# Reading mutations in a minibinder against a DUF192 protein

The target is an archaeal DUF192 domain-containing protein.

Target sequence: MIKNKTTNQLITTKVIRAKSFWRQGLGLMFHKRNNLIMHFKQTKTISLHNFFVFYPLEIIILNKYREVIEINPAFKPFTFYTAKNKGSYCIELGTIDATNKVSIGDVLEF

Starting binder: DDEDEDDNLTPEEKRAVRVFMRGMRELAREAKKTGDTLELLARLMSNPEFAAAYYILQDAYREGRFKYEYV

Here is the predicted structure of the unmutated complex.
């Protein structure tokens, strides 16, 4: 479950966690519409691909405090996205209009 | 001491991830130069090593070996 702690709004009830380097590399490949959280041990520049994911994703980048620092509302299939800010978490959302529920500076609970 | 403790991938599947991700990084680099991502993907899929890696991972998914923790 992902909740916006700042606004007390539910974003999604179901989300997969990818902790390992291997699972993070694959992301949501092969999955039907779904949601994913990646946690990186070190704050870093996050680079993503959306290859073999046949639906657009909405992306939220968070710092180590789970504070929203970057939002990409339209990560199209078969493209690349590199975040401008270093982050500690990346949320990939197949849920439609999920990023309408978040703003930069909001703190998320997950 | 395994950083991948929640990971159910076999050593072969982990090698396939490495091969796949190396190909994707090269594609990303070349796509910045040309912008023709689908052509570059087609060439990458024509590489036997990359294609084998892709199909190993696809089979792992179909066989249910991608185990994820729901939160």

All structures and outcomes here are computed predictions, and none has been confirmed by experiment.

## Candidate 1

After the E5Q mutation, does predicted binding go down?

Result: No, it stays level. Binder position 5 lies in the N-terminal loop, where neither glutamate nor glutamine keeps a steady hold on the target. The starting design remains the template, the best design so far, on which each candidate is built.

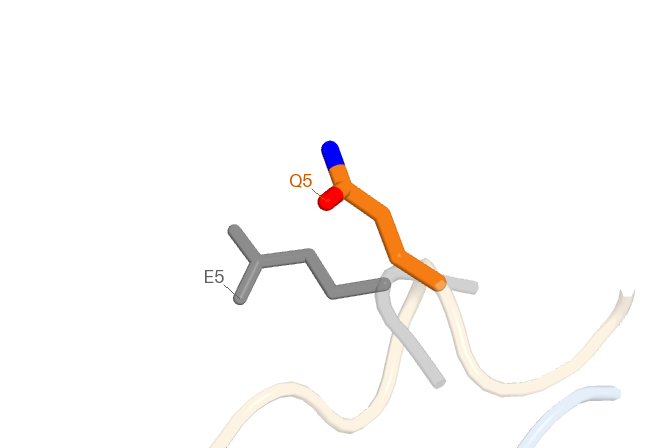
Close-up of E5Q, with old side chains gray, new ones orange and target residues blue, though none is near enough to draw here. Only one of the repeated predictions is pictured each time, with dashes for its possible hydrogen bonds; only those that persist from model to model count as bonds in the text.

## Candidate 2

In which direction does A28K push predicted binding?

Result: Upward. In the binder's first helix, A28 rests against target F80. Lysine keeps that contact and adds a hydrogen bond to target T82, so its long carbon chain and polar tip probably both help. Elsewhere, binder D6 engages target S20, while binder Y61 loses its hydrogen bond to the backbone of target F30. A28K enters the template.

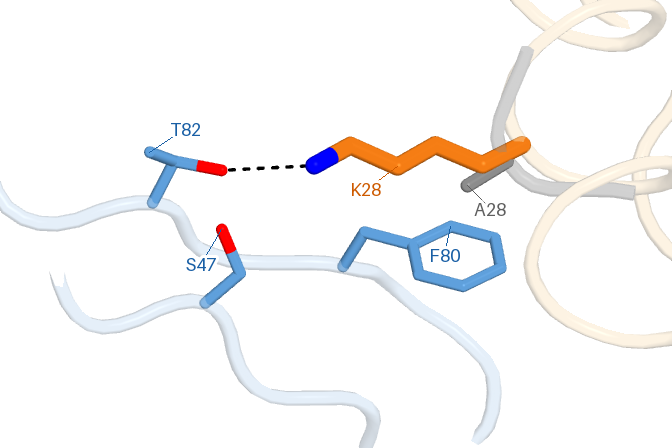
A28K with target S47, F80 and T82.

## Candidate 3

Is L9K/M21Q/Y61V predicted to weaken or strengthen association with the target?

Result: It weakens it greatly. In the template, loop residue L9 grazes target W22, M21 in helix 1 lies against target G25 and H49, and Y61 in helix 3 meets target F30 and H31. The mutant cannot be placed reliably. Losing hydrophobic surface is a plausible cause, but no single mutation can be blamed.

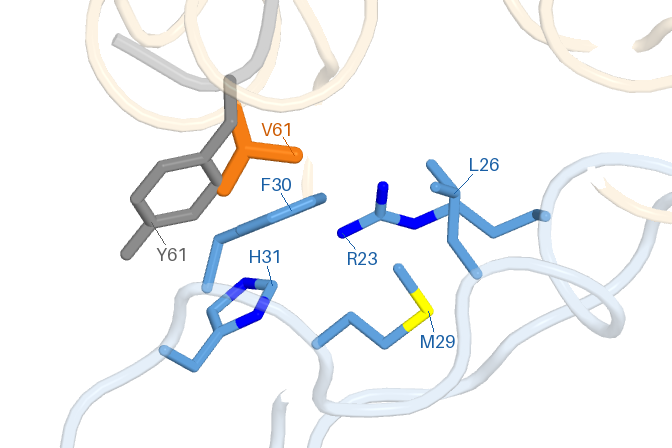
Y61V with target R23, L26, M29, F30 and H31.

## Candidate 4

Is predicted binding gained or reduced with Y61G/F66G/Y70H?

Result: Reduced. Binder Y61 and the tail residue F66 together cover target R23, L26, F30 and H31, while binder Y70 lies along target K14, V15 and I16. The glycines remove whole rings and may loosen the chain. The new binding position is uncertain, and the mutations' effects cannot be separated.

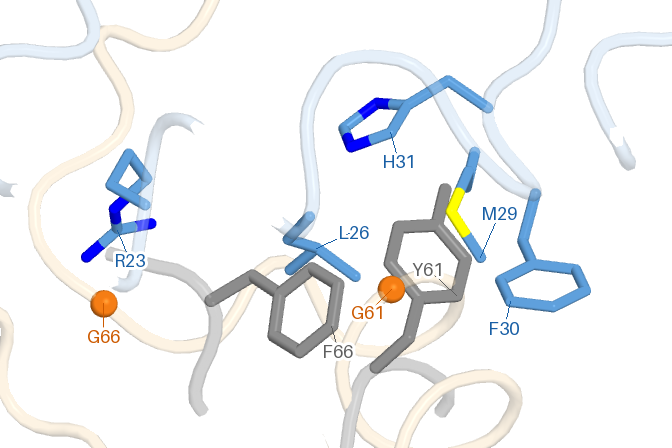
F66G and Y61G with target R23, L26, M29, F30 and H31.

## Candidate 5

Does predicted binding fall after T37I/L38M?

Result: No, it rises. Both positions in the binder's second helix keep their partners, 37 touching target F51 and 38 touching target F78. Isoleucine replaces a hydroxyl-bearing side chain with a hydrocarbon, and flexible methionine can settle against a ring. Either could improve the fit, and both join the template.

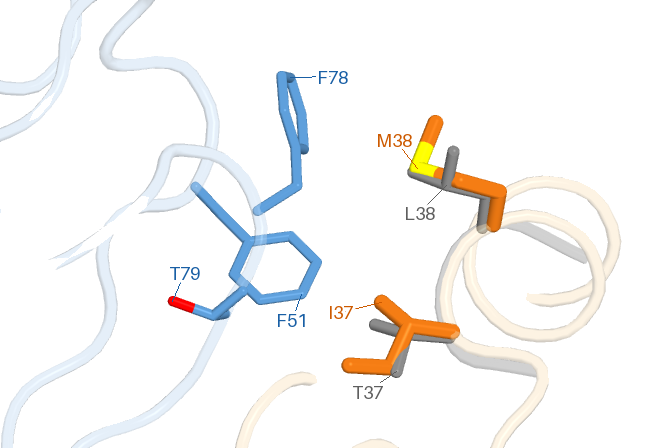
T37I and L38M with target F51, F78 and T79.

## Candidate 6

Which way does Y61F move predicted binding?

Result: Nowhere; it stays put. Phenylalanine meets target F30 and H31 just as the binder's tyrosine does, suggesting that the hydroxyl is dispensable. The template keeps Y61.

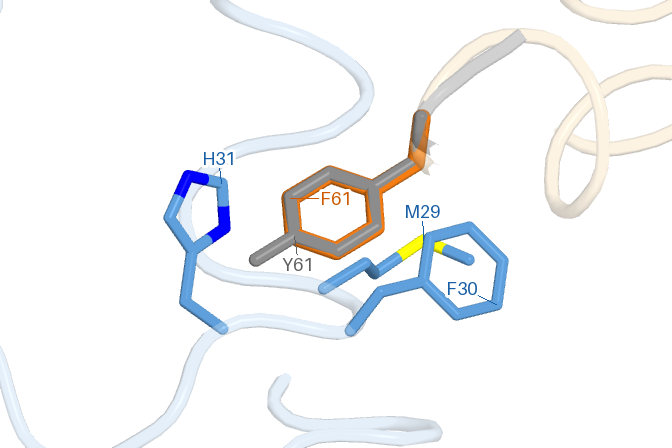
Y61F with target M29, F30 and H31.

## Candidate 7

Does the Y68D variant weaken or strengthen the modelled association?

Result: It strengthens it greatly. Y68, in the binder's tail, touches target I16 and H31 and hydrogen-bonds to the latter. Aspartate preserves these interactions and adds a salt bridge with target R23, while the backbone of binder F66 gains a hydrogen bond to the same arginine. Pairing opposite charges probably anchors the tail, outweighing some contacts lost elsewhere. Y68D is carried forward.

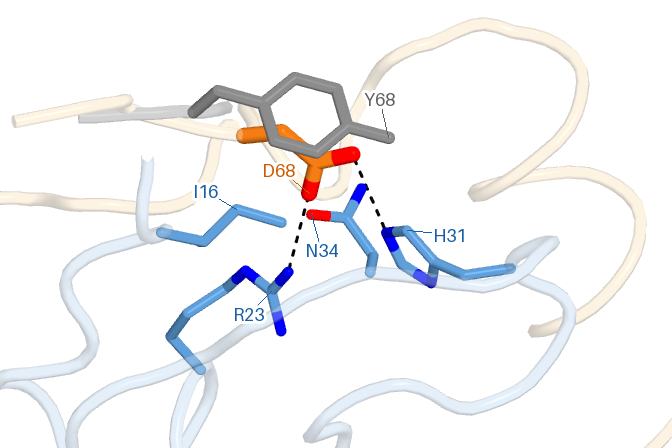
Y68D with target I16, R23, H31 and N34.

## Candidate 8

Is computed binding gained or reduced with Y61L?

Result: Sharply reduced. Leucine still touches target F30 but loses target H31, and binder F66 lets go of target R23. Since phenylalanine is tolerated here, hydrophobicity alone seems insufficient: a flat ring apparently spans both target residues and may support the neighbouring tail.

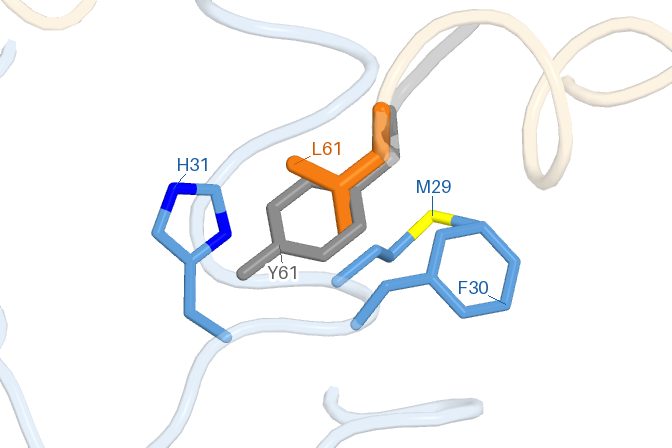
Y61L with target M29, F30 and H31.

## Candidate 9

After D2E, does predicted binding go down?

Result: No, it holds level. D2, near the binder's N-terminus, has no lasting target contact, and the longer glutamate only brushes target K41. The template is unchanged.

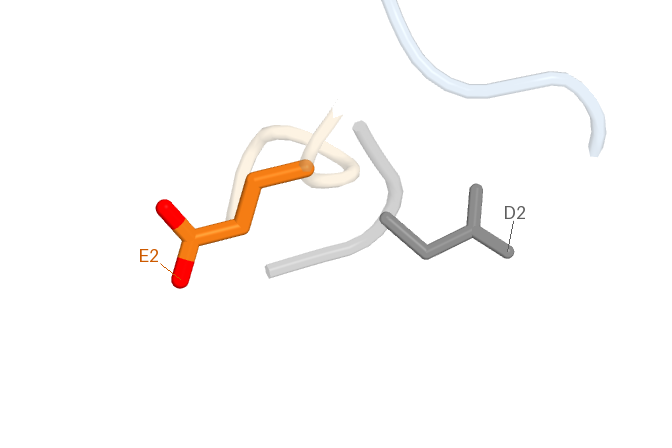
D2E, with the old binder laid onto the new pose and no target residue near enough to draw.

## Candidate 10

In which direction does E5Q push predicted binding on the current template?

Result: Neither way. Binder position 5 again makes no consistent contact with either side chain, so its charge appears unimportant. The template keeps E5.

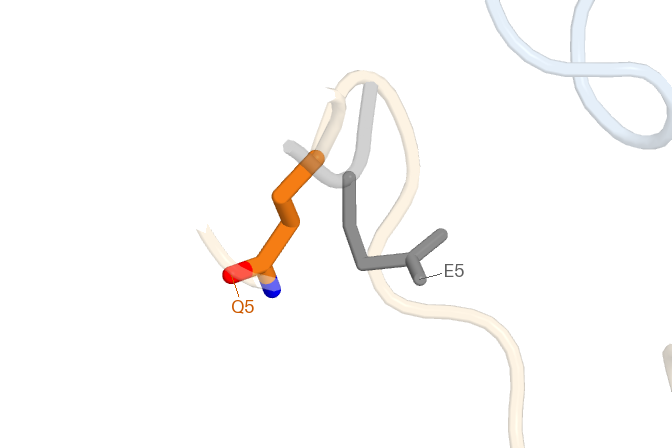
E5Q, with no target residue close enough to show.

## Candidate 11

Is Y54F expected to weaken or strengthen the association?

Result: It does neither. In the binder's third helix, both rings sit against target F30 and F52. These nonpolar partners seem to have little use for the hydroxyl. The template keeps Y54.

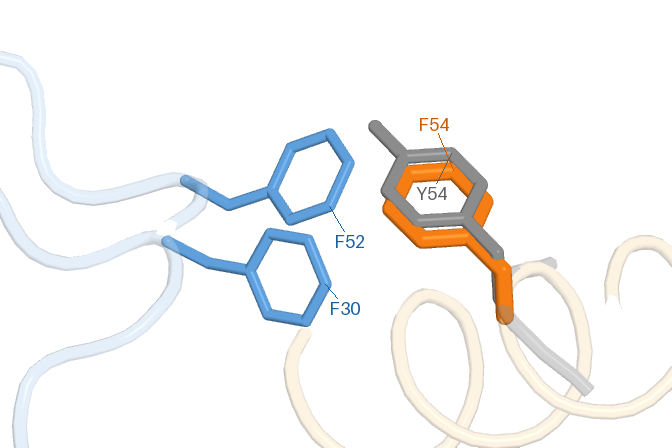
Y54F with target F30 and F52.

## Candidate 12

Is predicted binding gained or reduced with F20G/M21S?

Result: Greatly reduced. These neighbours in the binder's first helix cover target G25, M29, H49 and F52, and their replacement leaves no dependable model of the complex. Small side chains probably hollow out the interface, and glycine may also destabilize the helix. Each mutation's share is unknown.

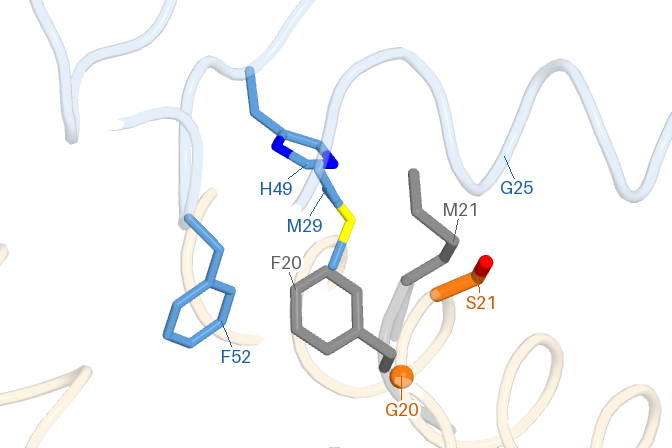
F20G and M21S with target G25, M29, H49 and F52.

## Candidate 13

Does predicted binding drop after A31S?

Result: No, it stays level. Neither alanine nor serine at this spot in the binder's first helix touches the target steadily, so the added hydroxyl finds no partner there. The template keeps A31.

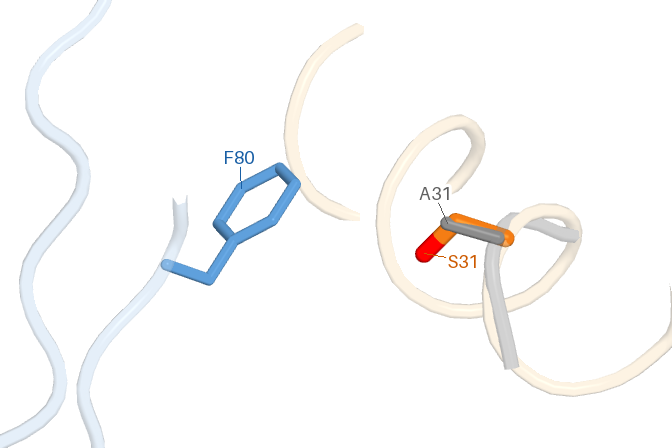
A31S with target F80.

## Candidate 14

Which way does L57R push predicted binding?

Result: Steeply downward. L57, in the binder's third helix, rests against target L26. With arginine, the binder has no reliable placement. A long, charged side chain is probably hard to accommodate on this nonpolar patch.

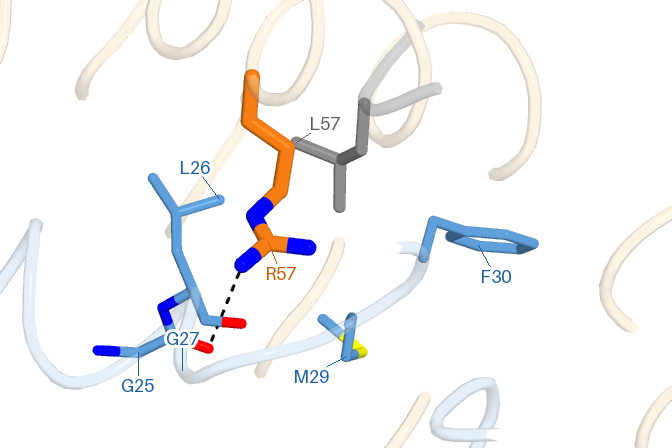
L57R with target G25, L26, G27, M29 and F30.

## Candidate 15

Does Y54E/D68Y weaken or strengthen the modelled association?

Result: It weakens it greatly. Glutamate at binder position 54 keeps target F52 but loses F30, and brings charge to an aromatic surface. Tyrosine at 68 holds target H31 but gives up I16 and the R23 salt bridge. Candidate 7 suggests that this reversal is costly, so the effect of Y54E alone remains unknown.

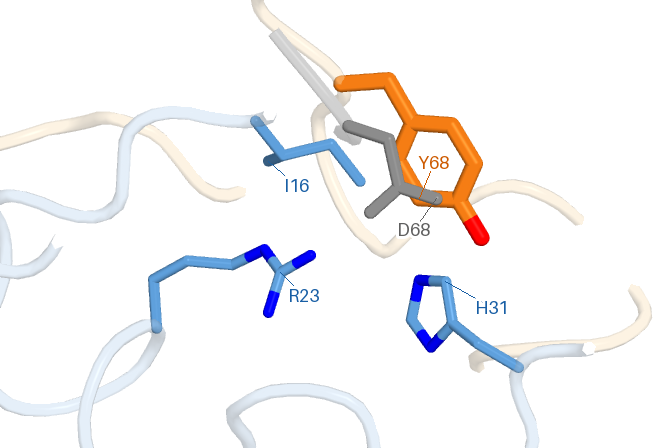
D68Y with target I16, R23 and H31.

## Candidate 16

Is computed binding gained or reduced with D68S?

Result: Reduced. Serine in the binder's tail still touches target I16, but loses both the salt bridge with target R23 and the interactions with target H31. Small size and polarity seem insufficient. With tyrosine also trailing aspartate, the negative charge is the likely advantage.

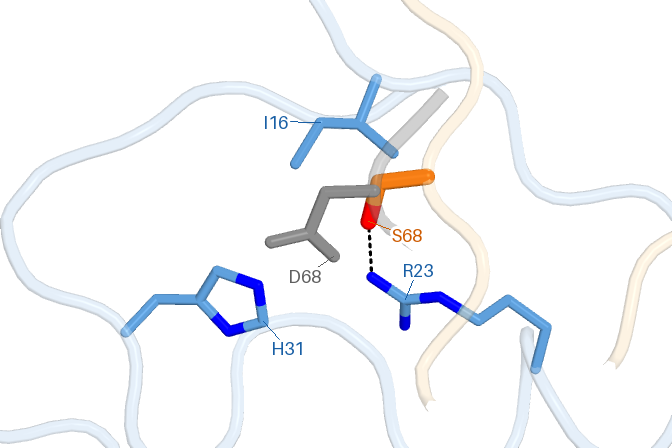
D68S with target I16, R23 and H31.

## Candidate 17

After K14Y, does predicted binding go down?

Result: Yes, it does. Lysine and tyrosine both lie against target W22 from the binder's first helix, so the local contact does not explain the decline. However, binder D6 loses its hydrogen bonds to target K19 and S20 and its contact with R23, hinting that the ring disturbs the N-terminal loop.

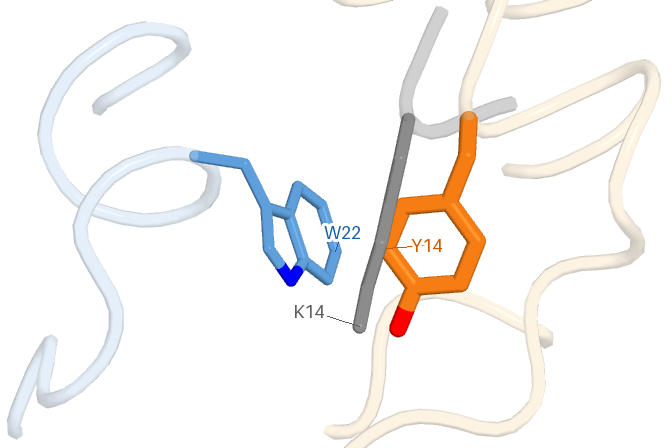
K14Y with target W22.

## Candidate 18

In which direction does L57I push predicted binding?

Result: Downward. Isoleucine still meets target L26, but binder L9 loses that same residue, binder M24 loses target H49, and binder F66 loses target F30. Branching nearer the backbone may shift the surrounding fit. Together with L57R, this suggests that the position needs leucine's shape as well as its nonpolar character.

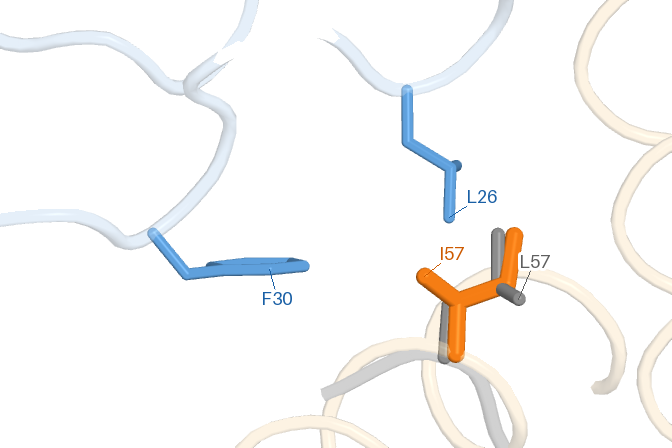
L57I with target L26 and F30.

## Candidate 19

Is M24L/Y54F/E63A predicted to weaken or strengthen the association?

Result: It strengthens it. In the binder's first helix, leucine keeps methionine's contacts with target H49 and F51 and adds F80, although binder F20 loses target H49. In the third helix, F54 retains target F30 and F52, and position 63 has no steady partner before or after. Y54F alone changes little, making M24L a plausible contributor, but it is never tested alone. All three mutations are kept.

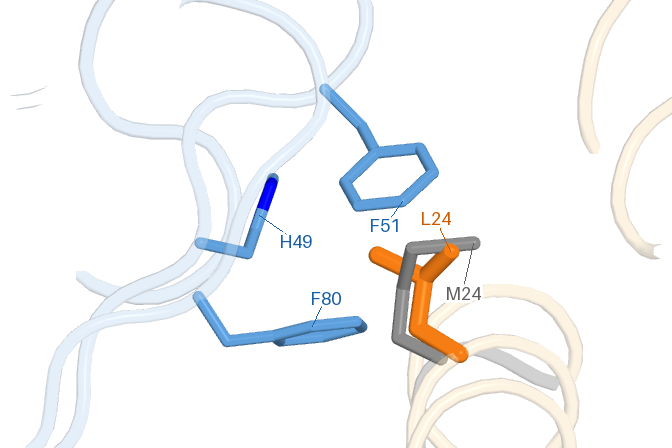
M24L with target H49, F51 and F80.

## The resulting design

Candidate 19 is the best overall, carrying M24L/A28K/T37I/L38M/Y54F/E63A/Y68D. It is predicted to bind far better than the starting design, with a confidently modelled interface.

Final binder: DDEDEDDNLTPEEKRAVRVFMRGLRELKREAKKTGDIMELLARLMSNPEFAAAFYILQDAYRAGRFKDEYV

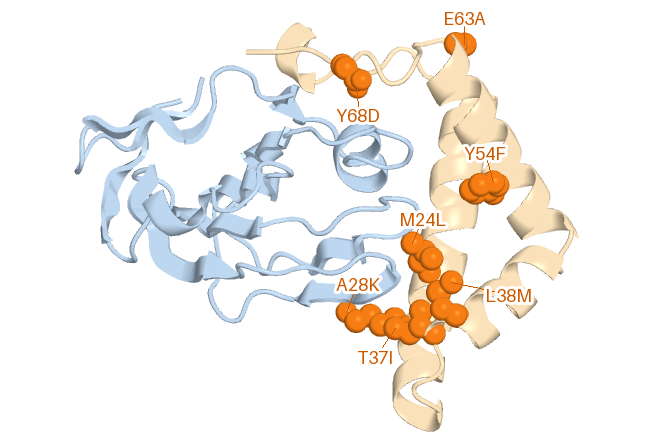
The whole final complex, with the target pale blue, the binder pale orange and side chains that differ from the start shown as orange spheres.

## What this target wants from a binder

The predictions favor broad nonpolar coverage of the target's aromatic surface. Binder F20 and M21 cover target G25, M29, H49 and F52, while binder L24, L27, I37, M38 and L41 meet the cluster of target F51, F78 and F80. Around target L26, F30 and H31, the models favor leucine at binder position 57 and an aromatic ring at 61. Tyrosine and phenylalanine serve about equally at both 54 and 61, and binder F66 adds another ring to this patch.

Polar groups are favored where they have a specific partner. The clearest case is aspartate at binder position 68, pairing with target R23 and H31. Lysine at 28 suits target F80 and T82, and lysine at 14 fares better than tyrosine beside target W22. In the final model, binder D6 also hydrogen-bonds to target K19 and S20, and binder E69 and V71 form backbone hydrogen bonds with target R17, V15 and M1.

The predictions argue against arginine or isoleucine at binder position 57, leucine at 61, and giving up the charge at 68. They also disfavor stripping several large side chains from the interface at once, as at 20 and 21. The conservative mutations tried at 2, 5 and 31, which have little or no target contact, offer no predicted gain.